# Substitutions in a nanobody against ribosomal protein uS7c

The target is the small ribosomal subunit protein uS7c from *Chlamydomonas reinhardtii*.

Target sequence: MPRRPINKKRTLLPDPVYNSVSVHMLVNRVLKSGKKSVAYRIVYNALKEIGDVTQKNPVEVFEKALDNVTPRVEVKPRRRAGAIQMVPRVLRLGDRARANSLRWIMEACDKRSGQPMVTKLKSEILDAYKKTGFAIRKKEELHKIAIANAMYAKKPQVIINAINLLVD

Starting nanobody, numbered sequentially along the chain: QVQLQESGGGLVQAGGSLRLSCAASGYTDGIESMGWYRQAPGKEREFVAAIKRGGRTNYADSVKGRFTISRDNAKNTVYLQMNSLKPEDTAVYYCAALSREGRRITVYWGQGTQVTVSS

Predicted complex (target, then binder):
Amino acid sequence: MPRRPINKKRTLLPDPVYNSVSVHMLVNRVLKSGKKSVAYRIVYNALKEIGDVTQKNPVEVFEKALDNVTPRVEVKPRRRAGAIQMVPRVLRLGDRARANSLRWIMEACDKRSGQPMVTKLKSEILDAYKKTGFAIRKKEELHKIAIANAMYAKKPQVIINAINLLVD
Amino acid sequence: QVQLQESGGGLVQAGGSLRLSCAASGYTDGIESMGWYRQAPGKEREFVAAIKRGGRTNYADSVKGRFTISRDNAKNTVYLQMNSLKPEDTAVYYCAALSREGRRITVYWGQGTQVTVSS
Repeated sequence: MPRRPINKKRTLLPDPVYNSVSVHMLVNRVLKSGKKSVAYRIVYNALKEIGDVTQKNPVEVFEKALDNVTPRVEVKPRRRAGAIQMVPRVLRLGDRARANSLRWIMEACDKRSGQPMVTKLKSEILDAYKKTGFAIRKKEELHKIAIANAMYAKKPQVIINAINLLVD
Repeated sequence: QVQLQESGGGLVQAGGSLRLSCAASGYTDGIESMGWYRQAPGKEREFVAAIKRGGRTNYADSVKGRFTISRDNAKNTVYLQMNSLKPEDTAVYYCAALSREGRRITVYWGQGTQVTVSS
């Protein structure tokens, strides 16, 4: 039984090869039917291929790809004045922001067909690293919605400043 | 750089009306939305009403049905018609605009105009 207070947040151990929490989080998203060794093999093979293609540290490429896809805002529906409004708020960097980025990468992989998962992951991570592809477009779409609704936030400058930090 | 010029504030008795204006100039790639906030003494600035480029409007619960925001697209001027005014509507009213400037969005604020509603 846990010796810590129950607060739903859990600290993931880093993966054993790259010592990266983000790699472990990706493994958990690839995981099917409790076959964690298969999920690790898929992820490590994709990272190796990324390293071979880029001639760079594959975990650094992956972390940069995640940063590129990570949104700085989220929108929440709120009932206000008798209507549902999509109210933006700043998204704190951490596991939830990273989880959003990984979800979009996995969604992009799911939309591909006729390829092994290793190849899909490699392609989508490399696209995100280059600031292109499906996951980047999902982030940009979210930021566009947040800009359009920024005047509904308590402090619109805070929303806009968070988005602007990523433009350059 | 965008400049926002507010007008139309003043003193009015409860139940009365005022019409605020805010004209935007100096924008480059257009104004995404304009709106009004207000700040009463000792309180935080709060949202009142906004209008987007496409004409969609939104209001705070406390003003819905009494205030109407509108826009003259040709002049990039926003208006706030304030009816059935109450003493709790007393505040400095600030115009705000979201201006597109290349890839960036910048928030601009007017200097504020005082609205005082006497009982």

The structures and effects described here are predictions from a structural model, plausible but not verified by experiment.

## 1. G35L

With G35L, the modelled complex seems far more loosely bound. Binder G35, in CDR1, lies just within reach of target M151, and with leucine there the nanobody has no reliable placement. A bulky side chain probably takes up room that the methionine needs. The starting design remains the parent sequence, on which the next variant is built.

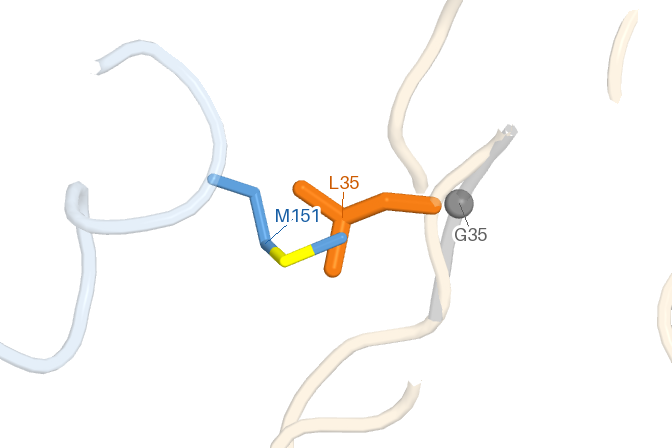
G35L laid onto the parent's pose, with the old residue in gray, the new in orange and target M151 in blue. The close-ups each come from a single predicted structure, whose polar contacts are dashed; the text counts only contacts that most of the models share.

## 2. R103S

Swapped into the parent sequence, R103S is predicted to impair binding. In CDR3, R103 rests against target V167 and hydrogen-bonds to its backbone. Serine is presumably too short to do the same, although the variant's pose is too uncertain to confirm this. R103 is retained.

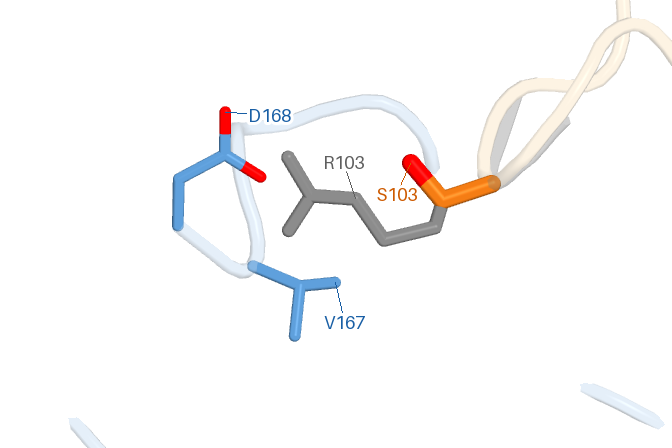
R103S beside target V167 and D168.

## 3. A96I

For predicted binding, A96I is inconsequential. Alanine at this CDR3 position contacts target M151. Isoleucine also reaches target P156, and binder S33 settles against M151, but the added contacts bring no clear benefit. The parent keeps A96.

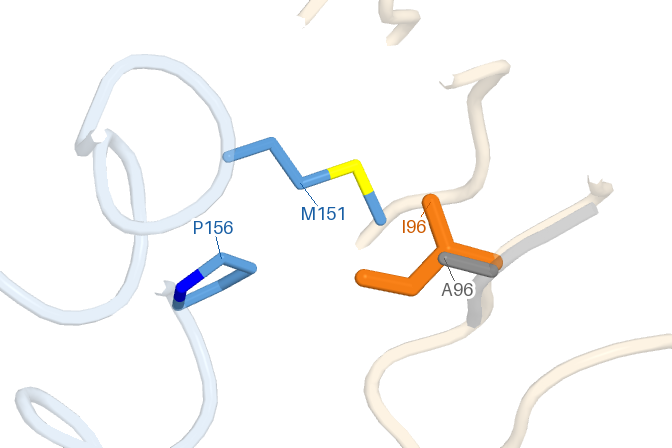
A96I with target M151 and P156.

## 4. V107S

The computed effect of V107S on binding is negative. V107, in CDR3, lies against Q157 and I160 on a target helix, whereas the serine variant cannot be placed with confidence. A small polar side chain likely covers this surface less well than valine, which stays.

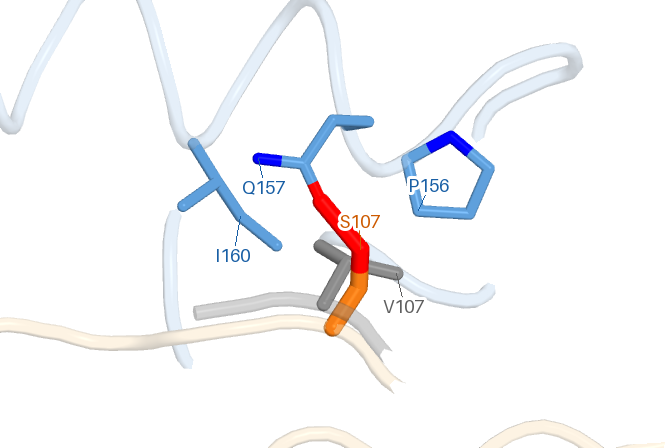
V107S near target P156, Q157 and I160.

## 5. R103D

The R103D variant is expected to bind less strongly than the parent sequence. Like serine, aspartate yields no dependable pose, and it probably lacks arginine's reach to target V167. Its charge may also repel target D168, but neutral serine is harmful too, so repulsion cannot be the whole explanation. R103 again stays.

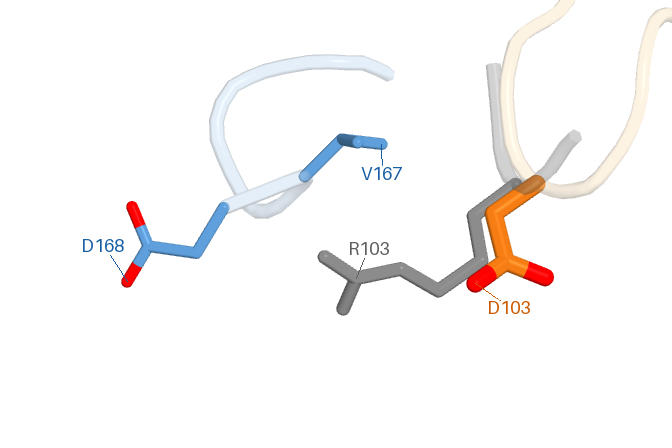
R103D beside target V167 and D168.

## 6. I105L

I105L appears inconsequential for modelled binding. At this CDR3 position, both isomers contact target I147 and I160 and make a backbone hydrogen bond to target N164. This nonpolar patch seems indifferent to where the side chain branches. The parent is unchanged.

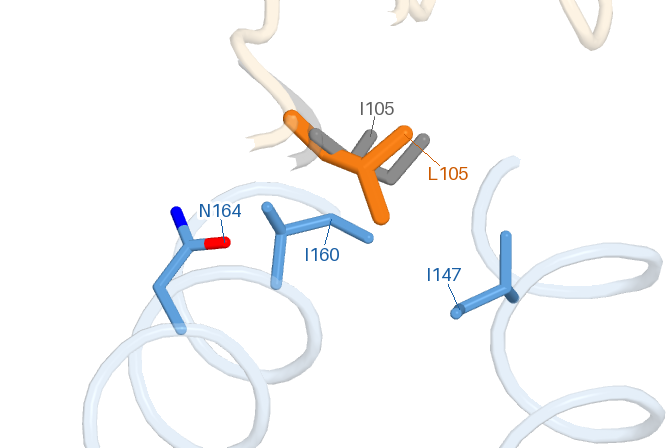
I105L with target I147, I160 and N164.

## 7. L98F

With L98F, the predicted complex seems more loosely bound. L98, in CDR3, fits against target M151 and I160, while the phenylalanine variant has no well-defined pose. Both side chains are hydrophobic, so the ring's size or rigid shape is the likely difficulty. Leucine is kept.

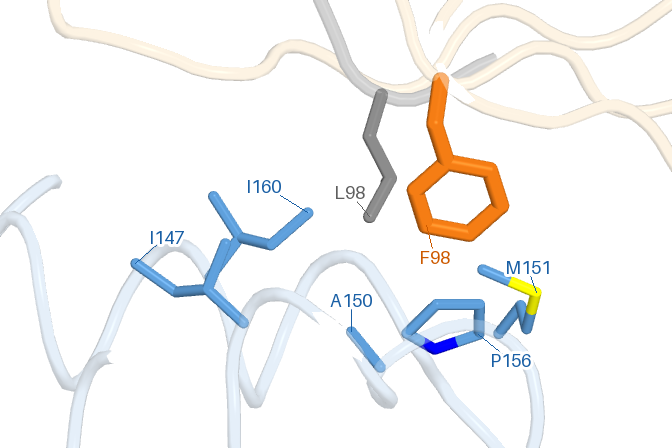
L98F among target I147, A150, M151, P156 and I160.

## 8. I105Y

Introduced into the parent sequence, I105Y boosts predicted binding. Tyrosine keeps isoleucine's contacts with target I147 and I160 and its backbone hydrogen bond to N164, so no new partner explains the gain. The broad ring may cover the two target isoleucines better than isoleucine or leucine can. I105Y is carried forward.

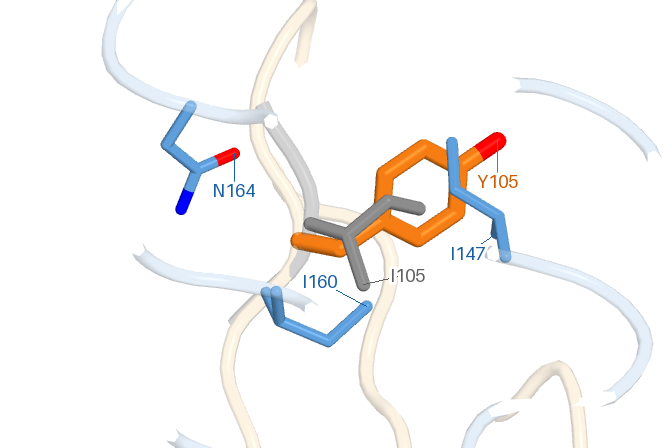
I105Y with target I147, I160 and N164.

## 9. K52G

The expected effect of K52G on binding is neutral. K52, in CDR2, hydrogen-bonds to target N149 and leans on Y152, whereas glycine makes no lasting contact. These interactions may only just repay the cost of holding a flexible lysine still. The substitution is not adopted.

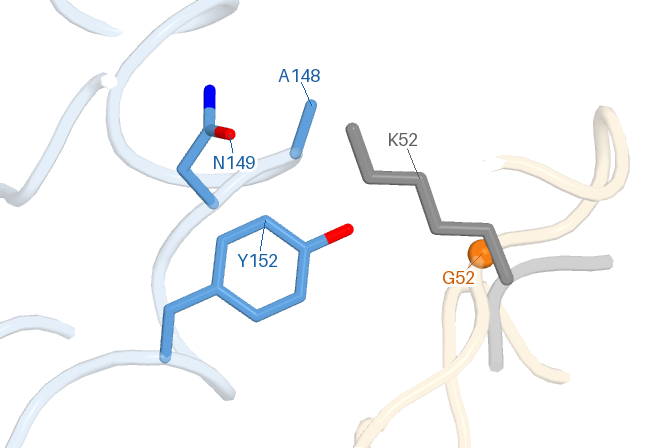
K52G near target A148, N149 and Y152.

## 10. S33V

The S33V variant is predicted to bind less strongly than the parent sequence. S33, in CDR1, only grazes target M151. Valine makes fuller contact, but the hydrogen bond from binder K52 to target N149 disappears. Since K52G gives up that bond without penalty, the contacts do not readily explain the decline. Serine stays.

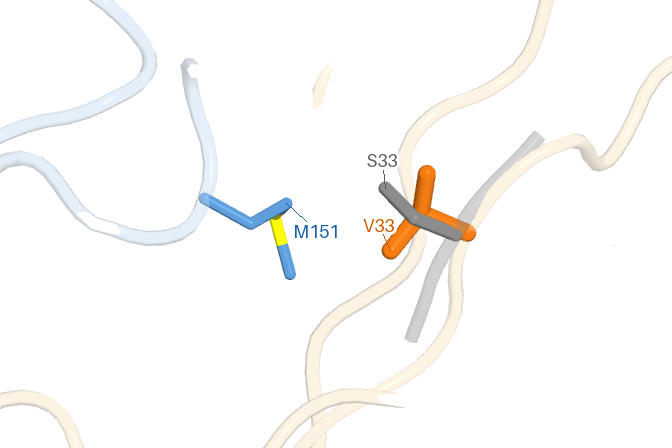
S33V beside target M151.

## 11. E32L

E32L appears beneficial to computed binding. Glutamate at this CDR1 position has no persistent target contact, and leucine merely brushes target I147. So light a contact explains little, though a nonpolar residue may suit the edge of this hydrophobic patch better than a charged one. E32L joins I105Y in the parent sequence.

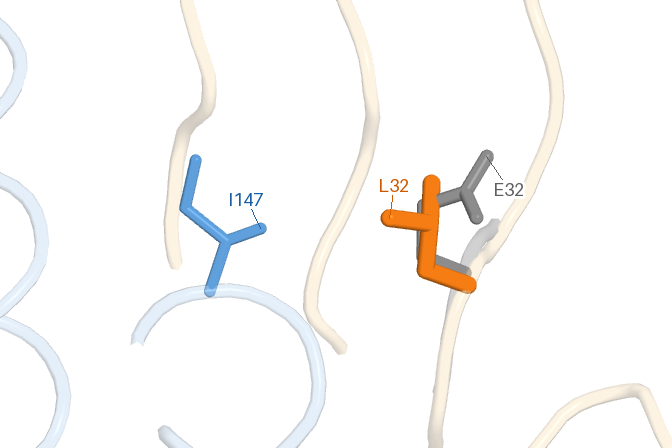
E32L beside target I147.

## 12. N58G

With N58G, the modelled complex seems more tightly bound. N58, in CDR2, rests against target Q85 and Y152, which glycine scarcely reaches. However, the backbone of neighbouring binder Y59 gains a hydrogen bond to Q85, while binder L98 loses its contact with target M151. Removing the side chain may let the CDR2 backbone approach the target strand that carries Q85. N58G is carried forward.

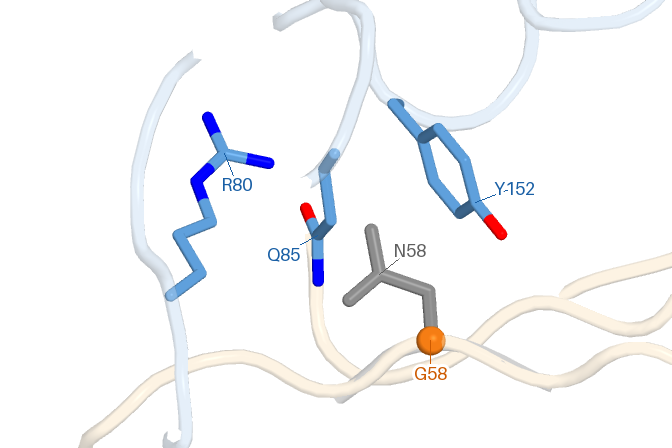
N58G with target R80, Q85 and Y152.

## 13. R104L

Placed in the parent sequence, R104L does not appreciably alter predicted binding. R104, in CDR3, contacts target N164 and V167 and hydrogen-bonds to the N164 backbone. Its salt bridge to target D168 in the starting design is already absent from this parent. Leucine loses the hydrogen bond but keeps both packing contacts, which apparently suffice. The parent retains R104.

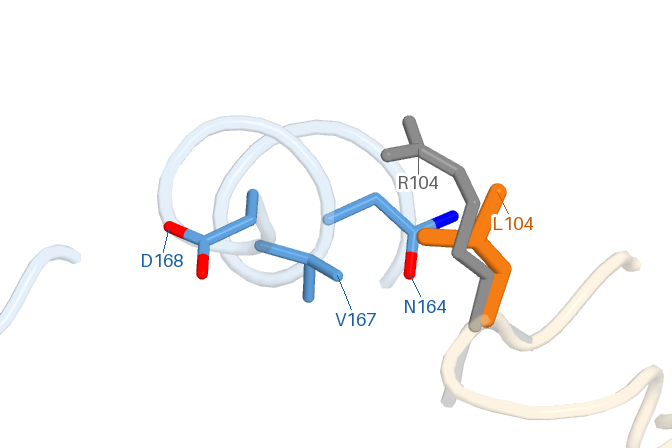
R104L near target N164, V167 and D168.

## 14. Y105P

For modelled binding, Y105P is harmful. Proline still contacts target I147 and I160, but the backbone hydrogen bond to N164 is lost, consistent with proline's lack of an amide hydrogen. Elsewhere in CDR3, binder R103 and V107 lose their packing with target V167 and I160, respectively. Binder L98 regains target M151, and the V107 backbone gains a hydrogen bond to target Q157. The losses, together with that of the aromatic ring, probably outweigh these gains. Y105 stays.

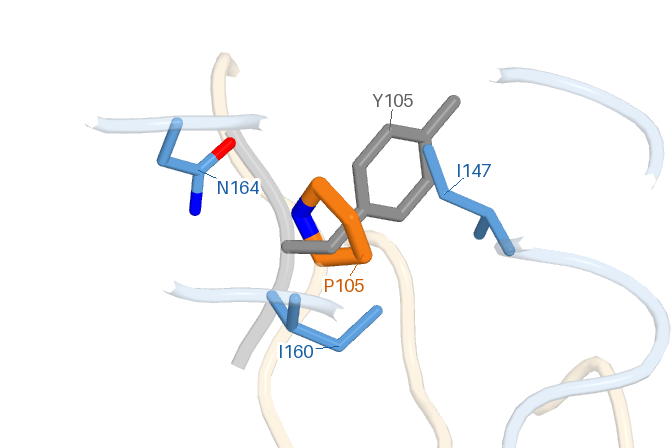
Y105P with target I147, I160 and N164.

## 15. Y105K

The predicted effect of Y105K on binding is strongly negative. Tyrosine lies over target I147 and I160, whereas the lysine variant finds no convincing pose. Burying a charge on this nonpolar patch is likely costly, and nearby target K144 may add repulsion. Tyrosine is retained.

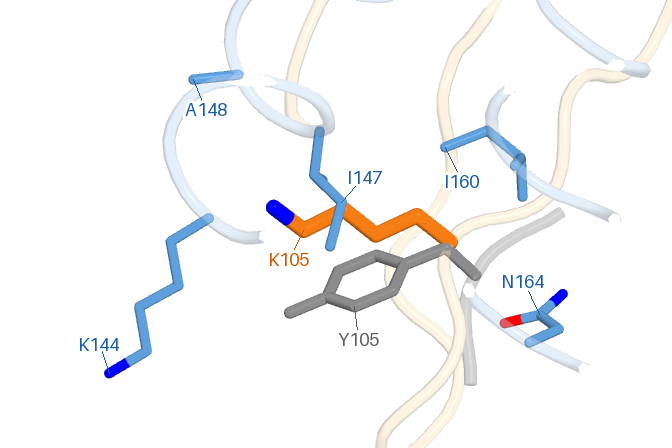
Y105K laid onto the parent's pose, with target K144, I147, A148, I160 and N164.

## 16. K52G

Made in the parent sequence that now includes E32L and N58G, the K52G variant is expected to bind about as strongly as that parent. The lysine's contacts with target N149 and Y152 vanish again, and this time binder R56 hydrogen-bonds to N149. The earlier K52G variant is neutral without that replacement, so the lysine seems simply dispensable. The parent is unchanged.

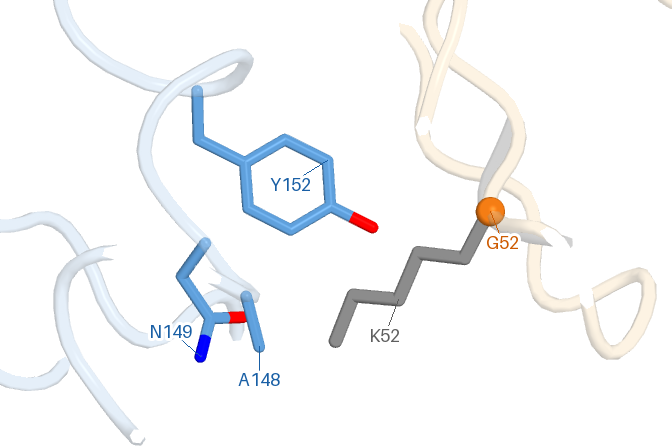
K52G in the updated parent, near target A148, N149 and Y152.

## 17. T57M

T57M appears inconsequential for predicted binding. Threonine and methionine at this CDR2 position both make only glancing contact with target Y152, suggesting that the longer side chain finds nothing more to engage. T57 is kept.

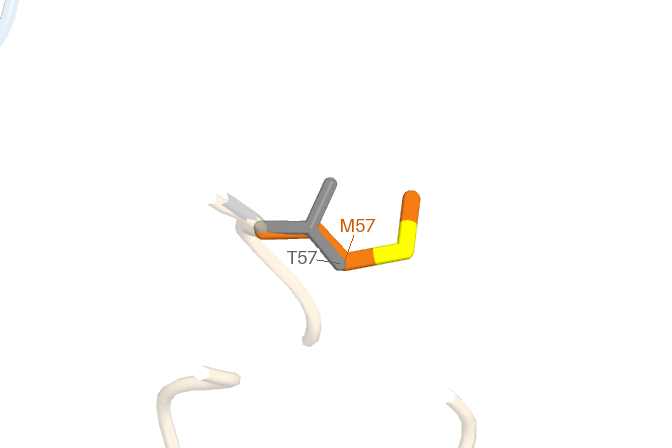
T57M, with no target residue close enough to be drawn.

## 18. R104V

With R104V, the computed complex seems about as tightly bound as the parent's. Valine, like leucine, gives up the hydrogen bond to the backbone of target N164 while staying against N164 and V167. This position evidently needs neither arginine's length nor its charge. The substitution is not carried forward.

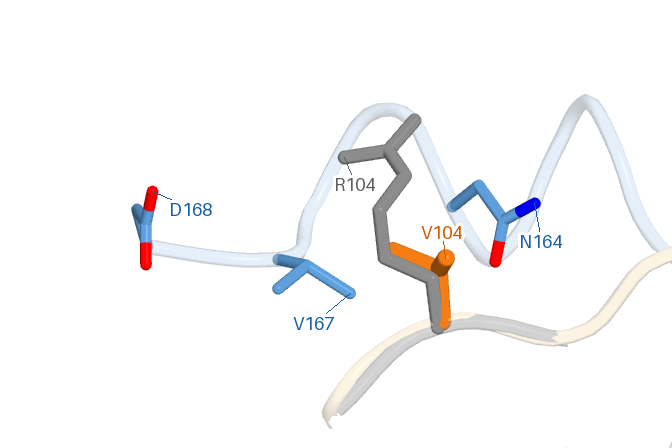
R104V near target N164, V167 and D168.

## The resulting design and what the target favors

The best design is E32L/N58G/I105Y. It is predicted to bind far better than the starting nanobody, with moderate confidence in the modelled interface.

Final sequence: QVQLQESGGGLVQAGGSLRLSCAASGYTDGILSMGWYRQAPGKEREFVAAIKRGGRTGYADSVKGRFTISRDNAKNTVYLQMNSLKPEDTAVYYCAALSREGRRYTVYWGQGTQVTVSS

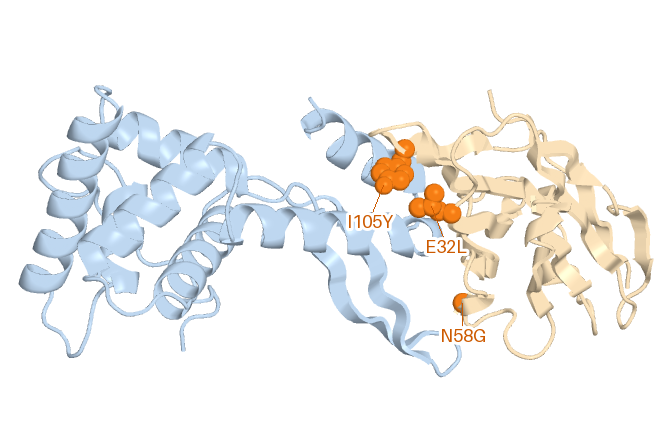
The final complex, with the target in pale blue, the binder in pale orange and the substituted positions as orange spheres.

The predictions favor a binder that covers the target's helical surface around I147, M151, P156 and I160 with well-fitted nonpolar side chains. CDR3 supplies much of this cover. Position 105 does best with tyrosine among the residues tried, with its backbone hydrogen-bonded to target N164. Leucine suits position 98 and valine suits 107, while the long arginine at 103 reaches target V167. Outside CDR3, the predictions favor leucine at 32 and glycine at both 35 and 58, the last apparently letting the binder backbone bond to target Q85.

The framework also contributes in the model. Binder Y37, F47 and W109 meet the target surface formed by M151, Y152, A153 and P156. Binder E44 forms a salt bridge with target K154, and binder D61 and K64 hydrogen-bond to the backbone of target A81. No variant tests these framework positions.

Binder positions 52, 57, 96 and 104 tolerate the substitutions tried, without gain. The predictions argue most strongly against bulk at 35 and a charged lysine at 105. They also disfavor proline at 105, phenylalanine at 98, valine at 33, and short polar side chains at 103 or 107.